Student: An arginine, able to pair charges, donate hydrogen bonds and pack along its length, sits in a loop between helices of our target, the DNA-binding protein MTH_1615 from Methanothermobacter thermautotrophicus. The binder is an antibody Fv, numbered sequentially along VH and VL.

Target: MTDLEEIRRKKMLELQQKAQQQAMEAEAQEQMRQQLEMQKKQIMMQILTPEARSRLANLRLTRPDFVEQIELQLIQLAQMGRVRSKITDEQLKELLKRVAGKKREIKISRK

Starting design: VH: QVQLVQSGAEVKKPGASVKVSCKAFGYTFLAYFIHWVRQAPGQGLEWVGWINAATGDTNYAQKFQGRVTMTRDTSISTAYMELSRLRSDDTAVYYCARAFLFMYQFDIWGQGTMVTVSS VL: DIQMTQSPSSVSASVGDRVTIACRASESINKYLNWYQQRPGKAPQLLIYAASNLASGVPSRFSGSGSGTDFTLTINSLQPEDFATYYCQQDYGGSVTFGGGTKLEIK

A model of the two together, with the target as the first chain:
Amino acid sequence: MTDLEEIRRKKMLELQQKAQQQAMEAEAQEQMRQQLEMQKKQIMMQILTPEARSRLANLRLTRPDFVEQIELQLIQLAQMGRVRSKITDEQLKELLKRVAGKKREIKISRK
Amino acid sequence: QVQLVQSGAEVKKPGASVKVSCKAFGYTFLAYFIHWVRQAPGQGLEWVGWINAATGDTNYAQKFQGRVTMTRDTSISTAYMELSRLRSDDTAVYYCARAFLFMYQFDIWGQGTMVTVSS
Amino acid sequence: DIQMTQSPSSVSASVGDRVTIACRASESINKYLNWYQQRPGKAPQLLIYAASNLASGVPSRFSGSGSGTDFTLTINSLQPEDFATYYCQQDYGGSVTFGGGTKLEIK
Repeated sequence: MTDLEEIRRKKMLELQQKAQQQAMEAEAQEQMRQQLEMQKKQIMMQILTPEARSRLANLRLTRPDFVEQIELQLIQLAQMGRVRSKITDEQLKELLKRVAGKKREIKISRK
Repeated sequence: QVQLVQSGAEVKKPGASVKVSCKAFGYTFLAYFIHWVRQAPGQGLEWVGWINAATGDTNYAQKFQGRVTMTRDTSISTAYMELSRLRSDDTAVYYCARAFLFMYQFDIWGQGTMVTVSS
Repeated sequence: DIQMTQSPSSVSASVGDRVTIACRASESINKYLNWYQQRPGKAPQLLIYAASNLASGVPSRFSGSGSGTDFTLTINSLQPEDFATYYCQQDYGGSVTFGGGTKLEIK
């Protein structure tokens, strides 16, 4: 009885420590995610005109995965120092047509 | 048919200015940049700069800073390059070419404009 | 500025030959390298973009390869209309630079 109670208490302590570690890891991941979203918003404000940002926001309501793909590609171009002028709504519309119409054939370098 | 059509040949004296036009046909002018590239007789290609047709923003090669001005008129889908204080070594064929955004792949070129600078 | 060096500066070959033209960048440009063909008295035309992709309407006898600093343009079965000057161009930096060109002469 005493040995079984001691084993049960050790198991309970291990489960408690695991739960605390998982909670700390989840909080760190959420903070990282929020920081990345803030960085993404700042980059989009630097490289897109207000009208272009509105277009993406409206499109996100119906096509969120597609918009996220476009944003990641734009961020990659900006981080390589290639975006030297704001992308306008007209230019964004043409980009969206190219990606939607030829998504299998359009290659934007990821490496 | 997608094409770029440039203004005719020019003969100028040293110290003058020249303004070359480049009219776009068959595509959405505002969606593309217009680049300018020149070629001296018997020589290679030399980049002058670009203009964003939608915003009017420009970026010039360092060699041309202070002497080149690029503009556009969106109502007639036309880009312009003006080069001032001309010298004899500015004698070249001047090409316009389009590129989509910052992908500097020049898929359509104008026919070229010969600019001759002679005293 | 990223310097682009082409070799050879000229080459003479016969119809049906395989011709290879080299282009070297002064620093790594990944795959951001384009090739152009310029026939005498004409504007340049895009042949290859992003090192290896054929532009629209370009015959399959043209191919490009390479990454980093070393790139090649290959013409597998030279035709009379391929008599031209070929330029490489870096598409990596904030500015544009071209190679010095390679003149292809057909015997």

Tutor: However believable they seem, all the structures and binding effects here are computed, not measured. The starting design has no reliable pose on the target, and it is our current lead until something beats it.

Student: What is VH F102L, in CDR-H3, predicted to do to target engagement?

Tutor: Weaken it. Leucine keeps the position hydrophobic but gives up the aromatic ring. Neither version is placed reliably, so no contact explains the loss.

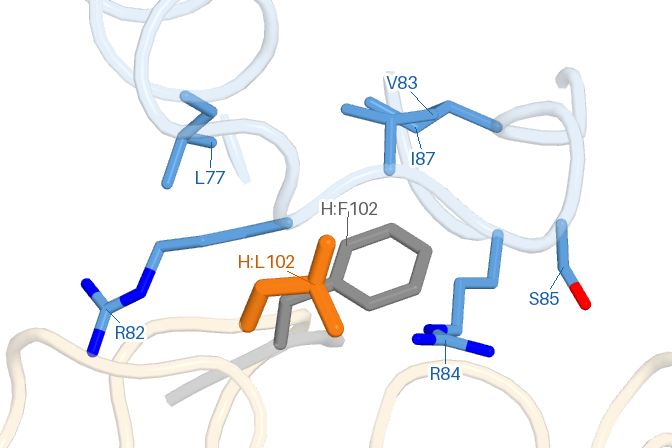
VH F102L, with the old side chain gray, the new one orange, and target residues including Leu77, Arg82, Val83 and Ile87 blue. Dashes in these pictures mark polar contacts in a single prediction; the text follows the consensus of the predictions, so the two can differ.

Student: Does VH D57Y with VH F102I improve recognition?

Tutor: No, predicted recognition worsens. CDR-H2 trades an acid for a large aromatic, and CDR-H3 trades a ring for a branched side chain. The pose stays uncertain, and either mutation could be responsible.

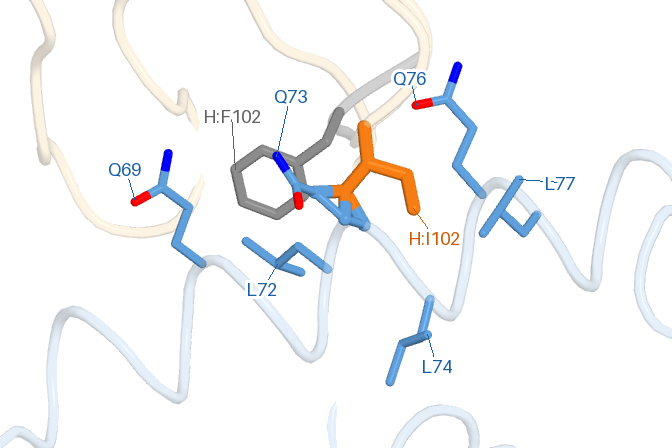
VH F102I, with the old binder laid onto the new pose, near target Gln69, Leu72, Gln73, Leu74, Gln76 and Leu77.

Student: Which bin does VH F100W belong in: stronger binder, weaker binder or no change?

Tutor: Weaker binder, as modelled. A larger ring system at this CDR-H3 position does not help, though without a dependable pose I cannot say why.

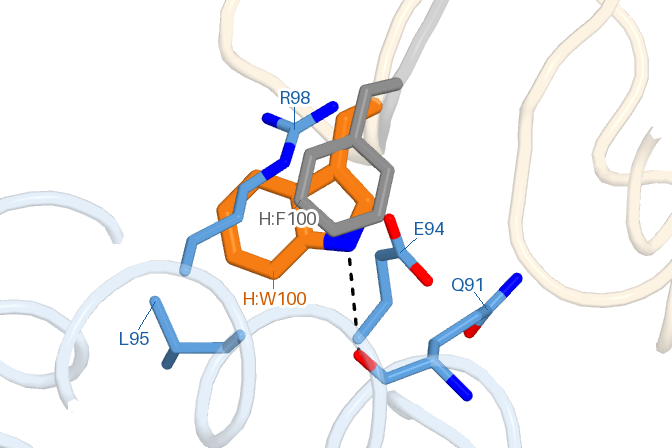
VH F100W beside target Gln91, Glu94, Leu95 and Arg98.

Student: How does VH F102L with VH Y104P rank against the current lead?

Tutor: Below it in predicted binding. CDR-H3 loses two aromatic rings, and proline restricts its backbone. Either could matter, but there are no trustworthy contacts to compare.

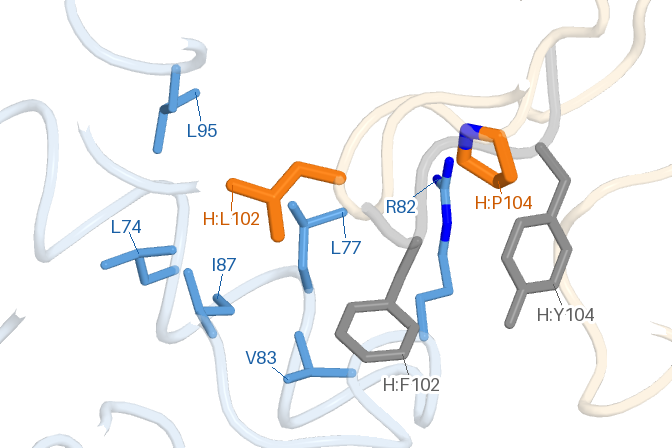
VH F102L and Y104P, with the old binder laid onto the new pose, near target Leu74, Leu77, Arg82, Val83, Ile87 and Leu95.

Student: Do VH F33L and VH F100Y together leave affinity intact?

Tutor: No, predicted affinity drops. One removes a ring from CDR-H1 and the other adds a hydroxyl in CDR-H3. Their effects cannot be separated, and the placement remains unresolved.

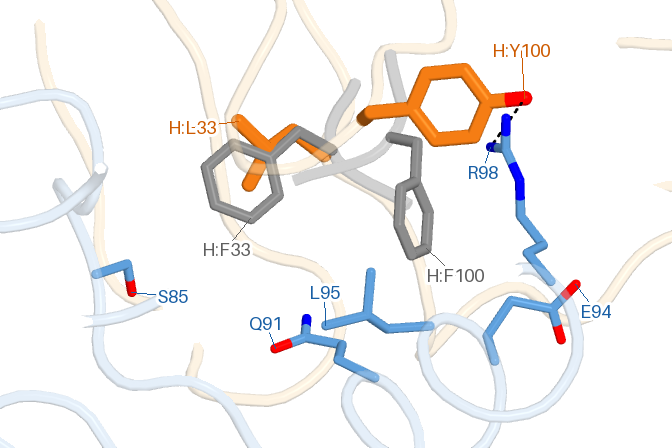
VH F100Y and F33L with target Ser85, Gln91, Glu94, Leu95 and Arg98.

Student: What should I expect for engagement from VH F102W?

Tutor: It is probably weaker, though this prediction carries some doubt. Tryptophan is still aromatic but bulkier. Since leucine also falls short, phenylalanine's size and shape may suit the position, an inference with no firm pose behind it.

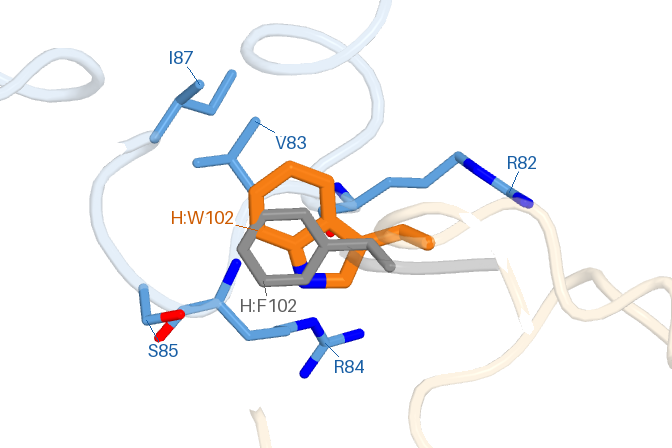
VH F102W near target Arg82, Val83, Arg84, Ser85 and Ile87.

Student: Is the target recognized better with VH N52L and VH F100P?

Tutor: No, modelled recognition is worse. CDR-H2 loses an amide capable of hydrogen bonding, and CDR-H3 exchanges an aromatic for a backbone constraint. Again, no settled pose reveals the cause.

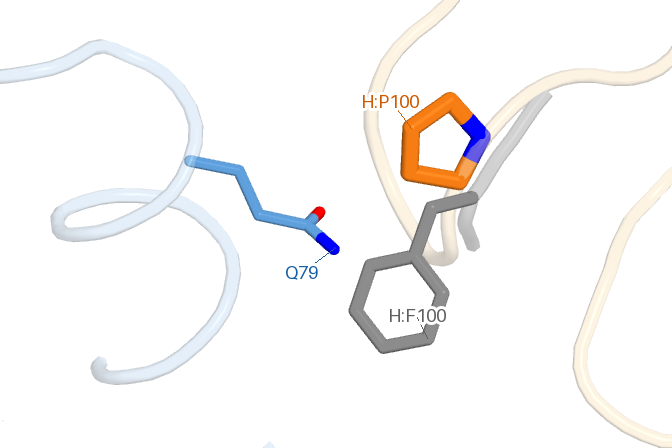
VH F100P, with the old binder laid onto the new pose, near target Gln79.

Student: Would you sort VH Y104F plus VL N30G as stronger, weaker or unchanged?

Tutor: Weaker, by prediction, so the starting design remains the current lead. CDR-H3 loses a hydroxyl, and glycine may loosen CDR-L1. With the pose still unclear, neither can be singled out.

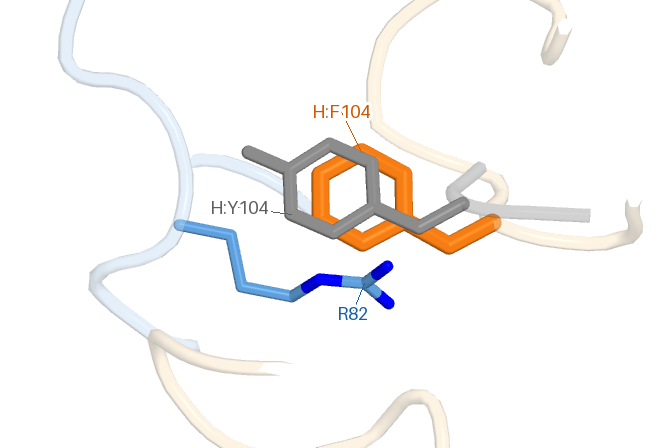
VH Y104F beside target Arg82.

Student: Where does VH A31L with VH M103E rank against the current lead?

Tutor: Far above it in predicted binding, and both mutations are carried forward. There is now a well-defined pose. VH Leu31, in CDR-H1, rests against Glu90 and Glu94 on a target helix, plausibly using the nonpolar stretches of those acidic side chains. VH Glu103, in CDR-H3, only grazes target Arg82, our loop arginine. Its negative charge may suit a loop that also carries Arg84 and Lys86, but no salt bridge from it appears. This round cannot divide the credit.

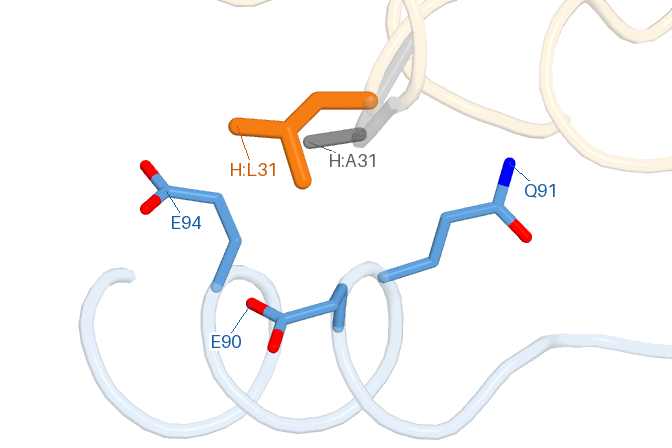
VH A31L with target Glu90, Gln91 and Glu94.

Student: Does affinity stay the same with VH A54D and VH Y104F?

Tutor: No, predicted affinity increases, and this becomes the current lead. In CDR-H2, VH Ala54 only brushes target Thr88 and Gln91, whereas Asp54 packs against Thr88 and hydrogen-bonds to it. A carboxylate is a good acceptor for threonine's donor groups. At VH 104, tyrosine's glancing contact with target Arg82 becomes real packing by phenylalanine.

Elsewhere, VH Leu30 settles against target Glu90, and VH Asn52 gains a hydrogen bond to the backbone of target Lys86. Both mutations may contribute. Notice that Y104F also belongs to an earlier losing pair, so a pair's result need not hold for each member.

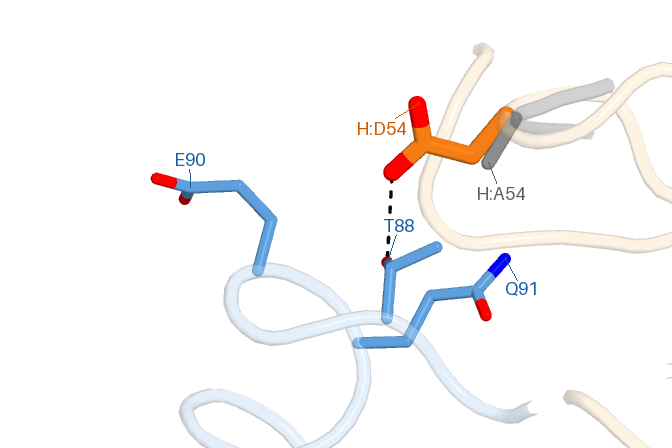
VH A54D with target Thr88, Glu90 and Gln91.

Student: What is the likely consequence of VH L31A with VH D54G for engagement?

Tutor: Weaker engagement is predicted, so the current lead stays. VH Ala31 still reaches target Glu94 but no longer Glu90. VH Gly54 loses the hydrogen bond and packing with target Thr88, merely skimming it and Gln91.

Three other packing contacts go: VH Trp50 with target Arg84, VH Phe102 with target Ile87, and VH Phe104 with target Arg82. VH Tyr32 gains a hydrogen bond to target Glu94 and VL Tyr32 meets target Arg82, apparently without making up the difference.

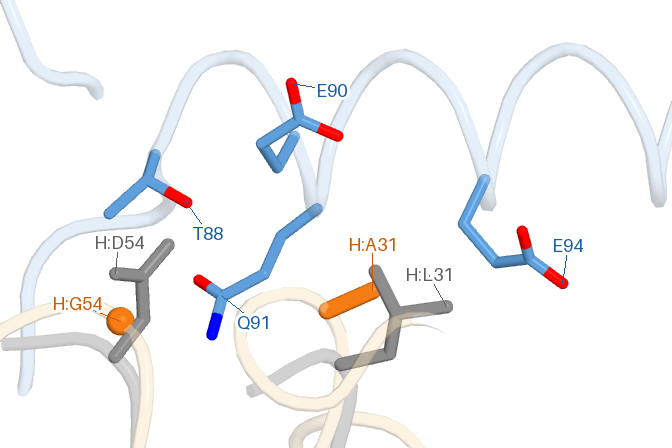
VH L31A and D54G with target Thr88, Glu90, Gln91 and Glu94.

Student: Does VH L31A alone improve recognition?

Tutor: No, predicted recognition is about the same, and the current lead keeps leucine. Alanine again holds target Glu94 and lets go of Glu90. VH Tyr32 now packs against Glu94 and hydrogen-bonds to it, and VH Phe102 picks up target Arg84. Those gains may offset the loss of contacts from VH Trp50, Asn52 and Phe102 to target Arg84, Lys86 and Ile87, respectively.

This variant differs from the previous one only at VH 54, which points to D54G as the damaging mutation there. It also hints that M103E matters in the earlier large gain, although that mutation is not tested alone and the background has since changed.

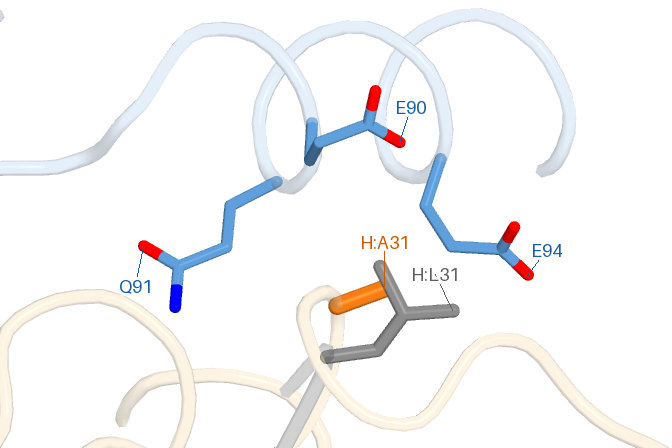
VH L31A beside target Glu90, Gln91 and Glu94.

Student: Stronger, weaker or no change for VH F100D with VH E103I?

Tutor: A far weaker binder in the prediction, so neither is kept. VH Phe100 lies against Glu94, Leu95 and Arg98 on the target helix. Asp100 instead packs against target Arg110, near the end of the chain, and forms a salt bridge with it. VH Ile103 sits against target Ile108 and Ser109, replacing glutamate's light touch on Arg82.

The binder seems to have shifted. VH Leu30 and Leu31 lose target Glu90, and VH Tyr32 loses its hydrogen bond to target Arg98. VH Phe33 and Asn52 gain packing with target Ser85, but the binder's own VH Arg98 comes close to the like-charged target Arg110. Either mutation could drive this, and a new salt bridge clearly does not guarantee a better design.

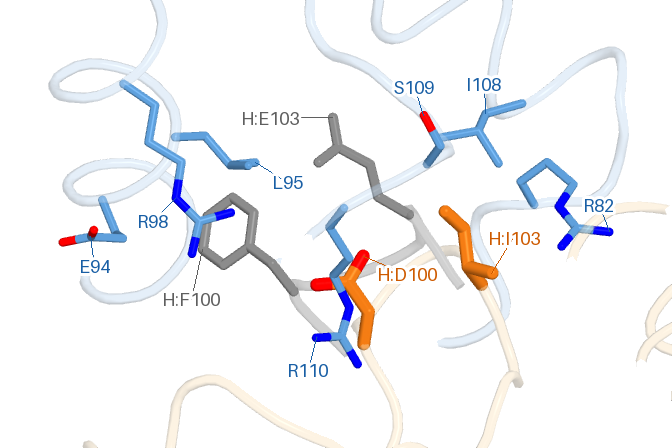
VH F100D and E103I with target Arg82, Glu94, Leu95, Arg98, Ile108, Ser109 and Arg110.

Student: How should VH A99S be ranked against the current lead?

Tutor: Slightly above it in predicted binding, so it is kept. Neither alanine nor serine at this CDR-H3 position touches the target consistently, so the effect is presumably indirect, perhaps through loop shape. VH Phe33, Phe102 and Phe104 gain packing with target Ser85, Leu95 and Arg84, respectively. In exchange, VH Asn52 loses its hydrogen bond to the target Lys86 backbone, and target Ser85 loses a hydrogen bond from VH Thr55 and packing from VH Asp57.

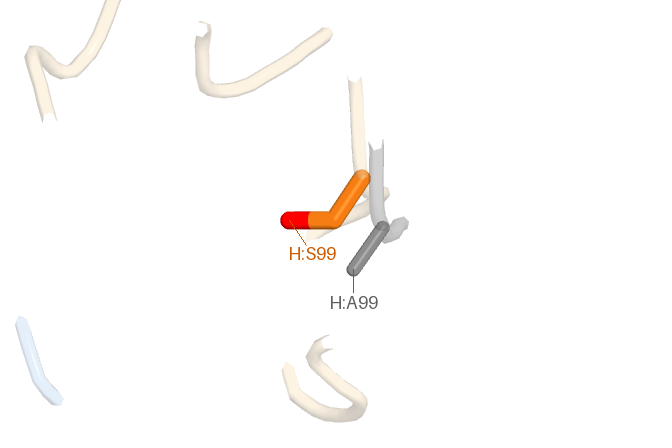
VH A99S, with no target residue close enough to be drawn.

Student: Which design is best overall?

Tutor: The one carrying VH A31L, A54D, A99S, M103E and Y104F, with VL unchanged. Its predicted binding is far better than the starting design's, and its interface is modelled with confidence.

Final design: VH: QVQLVQSGAEVKKPGASVKVSCKAFGYTFLLYFIHWVRQAPGQGLEWVGWINADTGDTNYAQKFQGRVTMTRDTSISTAYMELSRLRSDDTAVYYCARSFLFEFQFDIWGQGTMVTVSS VL: DIQMTQSPSSVSASVGDRVTIACRASESINKYLNWYQQRPGKAPQLLIYAASNLASGVPSRFSGSGSGTDFTLTINSLQPEDFATYYCQQDYGGSVTFGGGTKLEIK

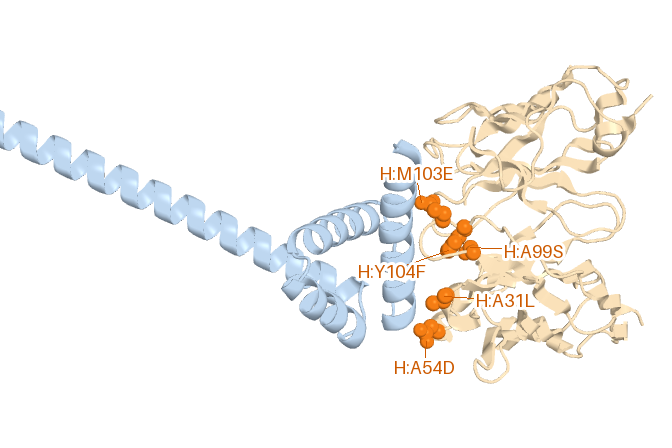
The whole final complex, with the target pale blue, the binder pale orange, and side chains that differ from the start as orange spheres.

Student: So what does this target want from a binder?

Tutor: The predictions favor a hydrophobic, aromatic CDR-H3 at the center. VH Phe102 nestles among target Leu74, Leu77, Arg82, Val83, Ile87 and Leu95, with backbone hydrogen bonds to Arg82 and Arg84. VH Phe100 covers target Glu94, Leu95 and Arg98, while VH Leu101 meets target Ile87 and Gln91.

Around the target's loop arginines, they favor rings and acids. Arg82 has packing from VL Tyr32 and a salt bridge with VL Asp91, and Arg84 has VH Trp50 and Phe104 against it. Glutamate at VH 103 accompanies the large gain, though its contacts do not explain that gain.

At the rim, they favor short hydrogen-bonding side chains: VH Asp54 for target Thr88, and VH Asn52 and Asp57 for target Ser85. CDR-H1 lines the helix, with VH Leu30 on target Glu90 and VH Tyr32 bonded to target Arg98. VH 31 accepts leucine or alanine, and serine has a slight edge at VH 99.

They argue against glycine at VH 54 and against replacing either VH Phe100 or Phe102. Every replacement tried for those two falls behind, although tryptophan at 102 is less certain, several come paired with other mutations, and most lack a reliable pose. The favored design keeps both phenylalanines and surrounds them with well-matched polar contacts.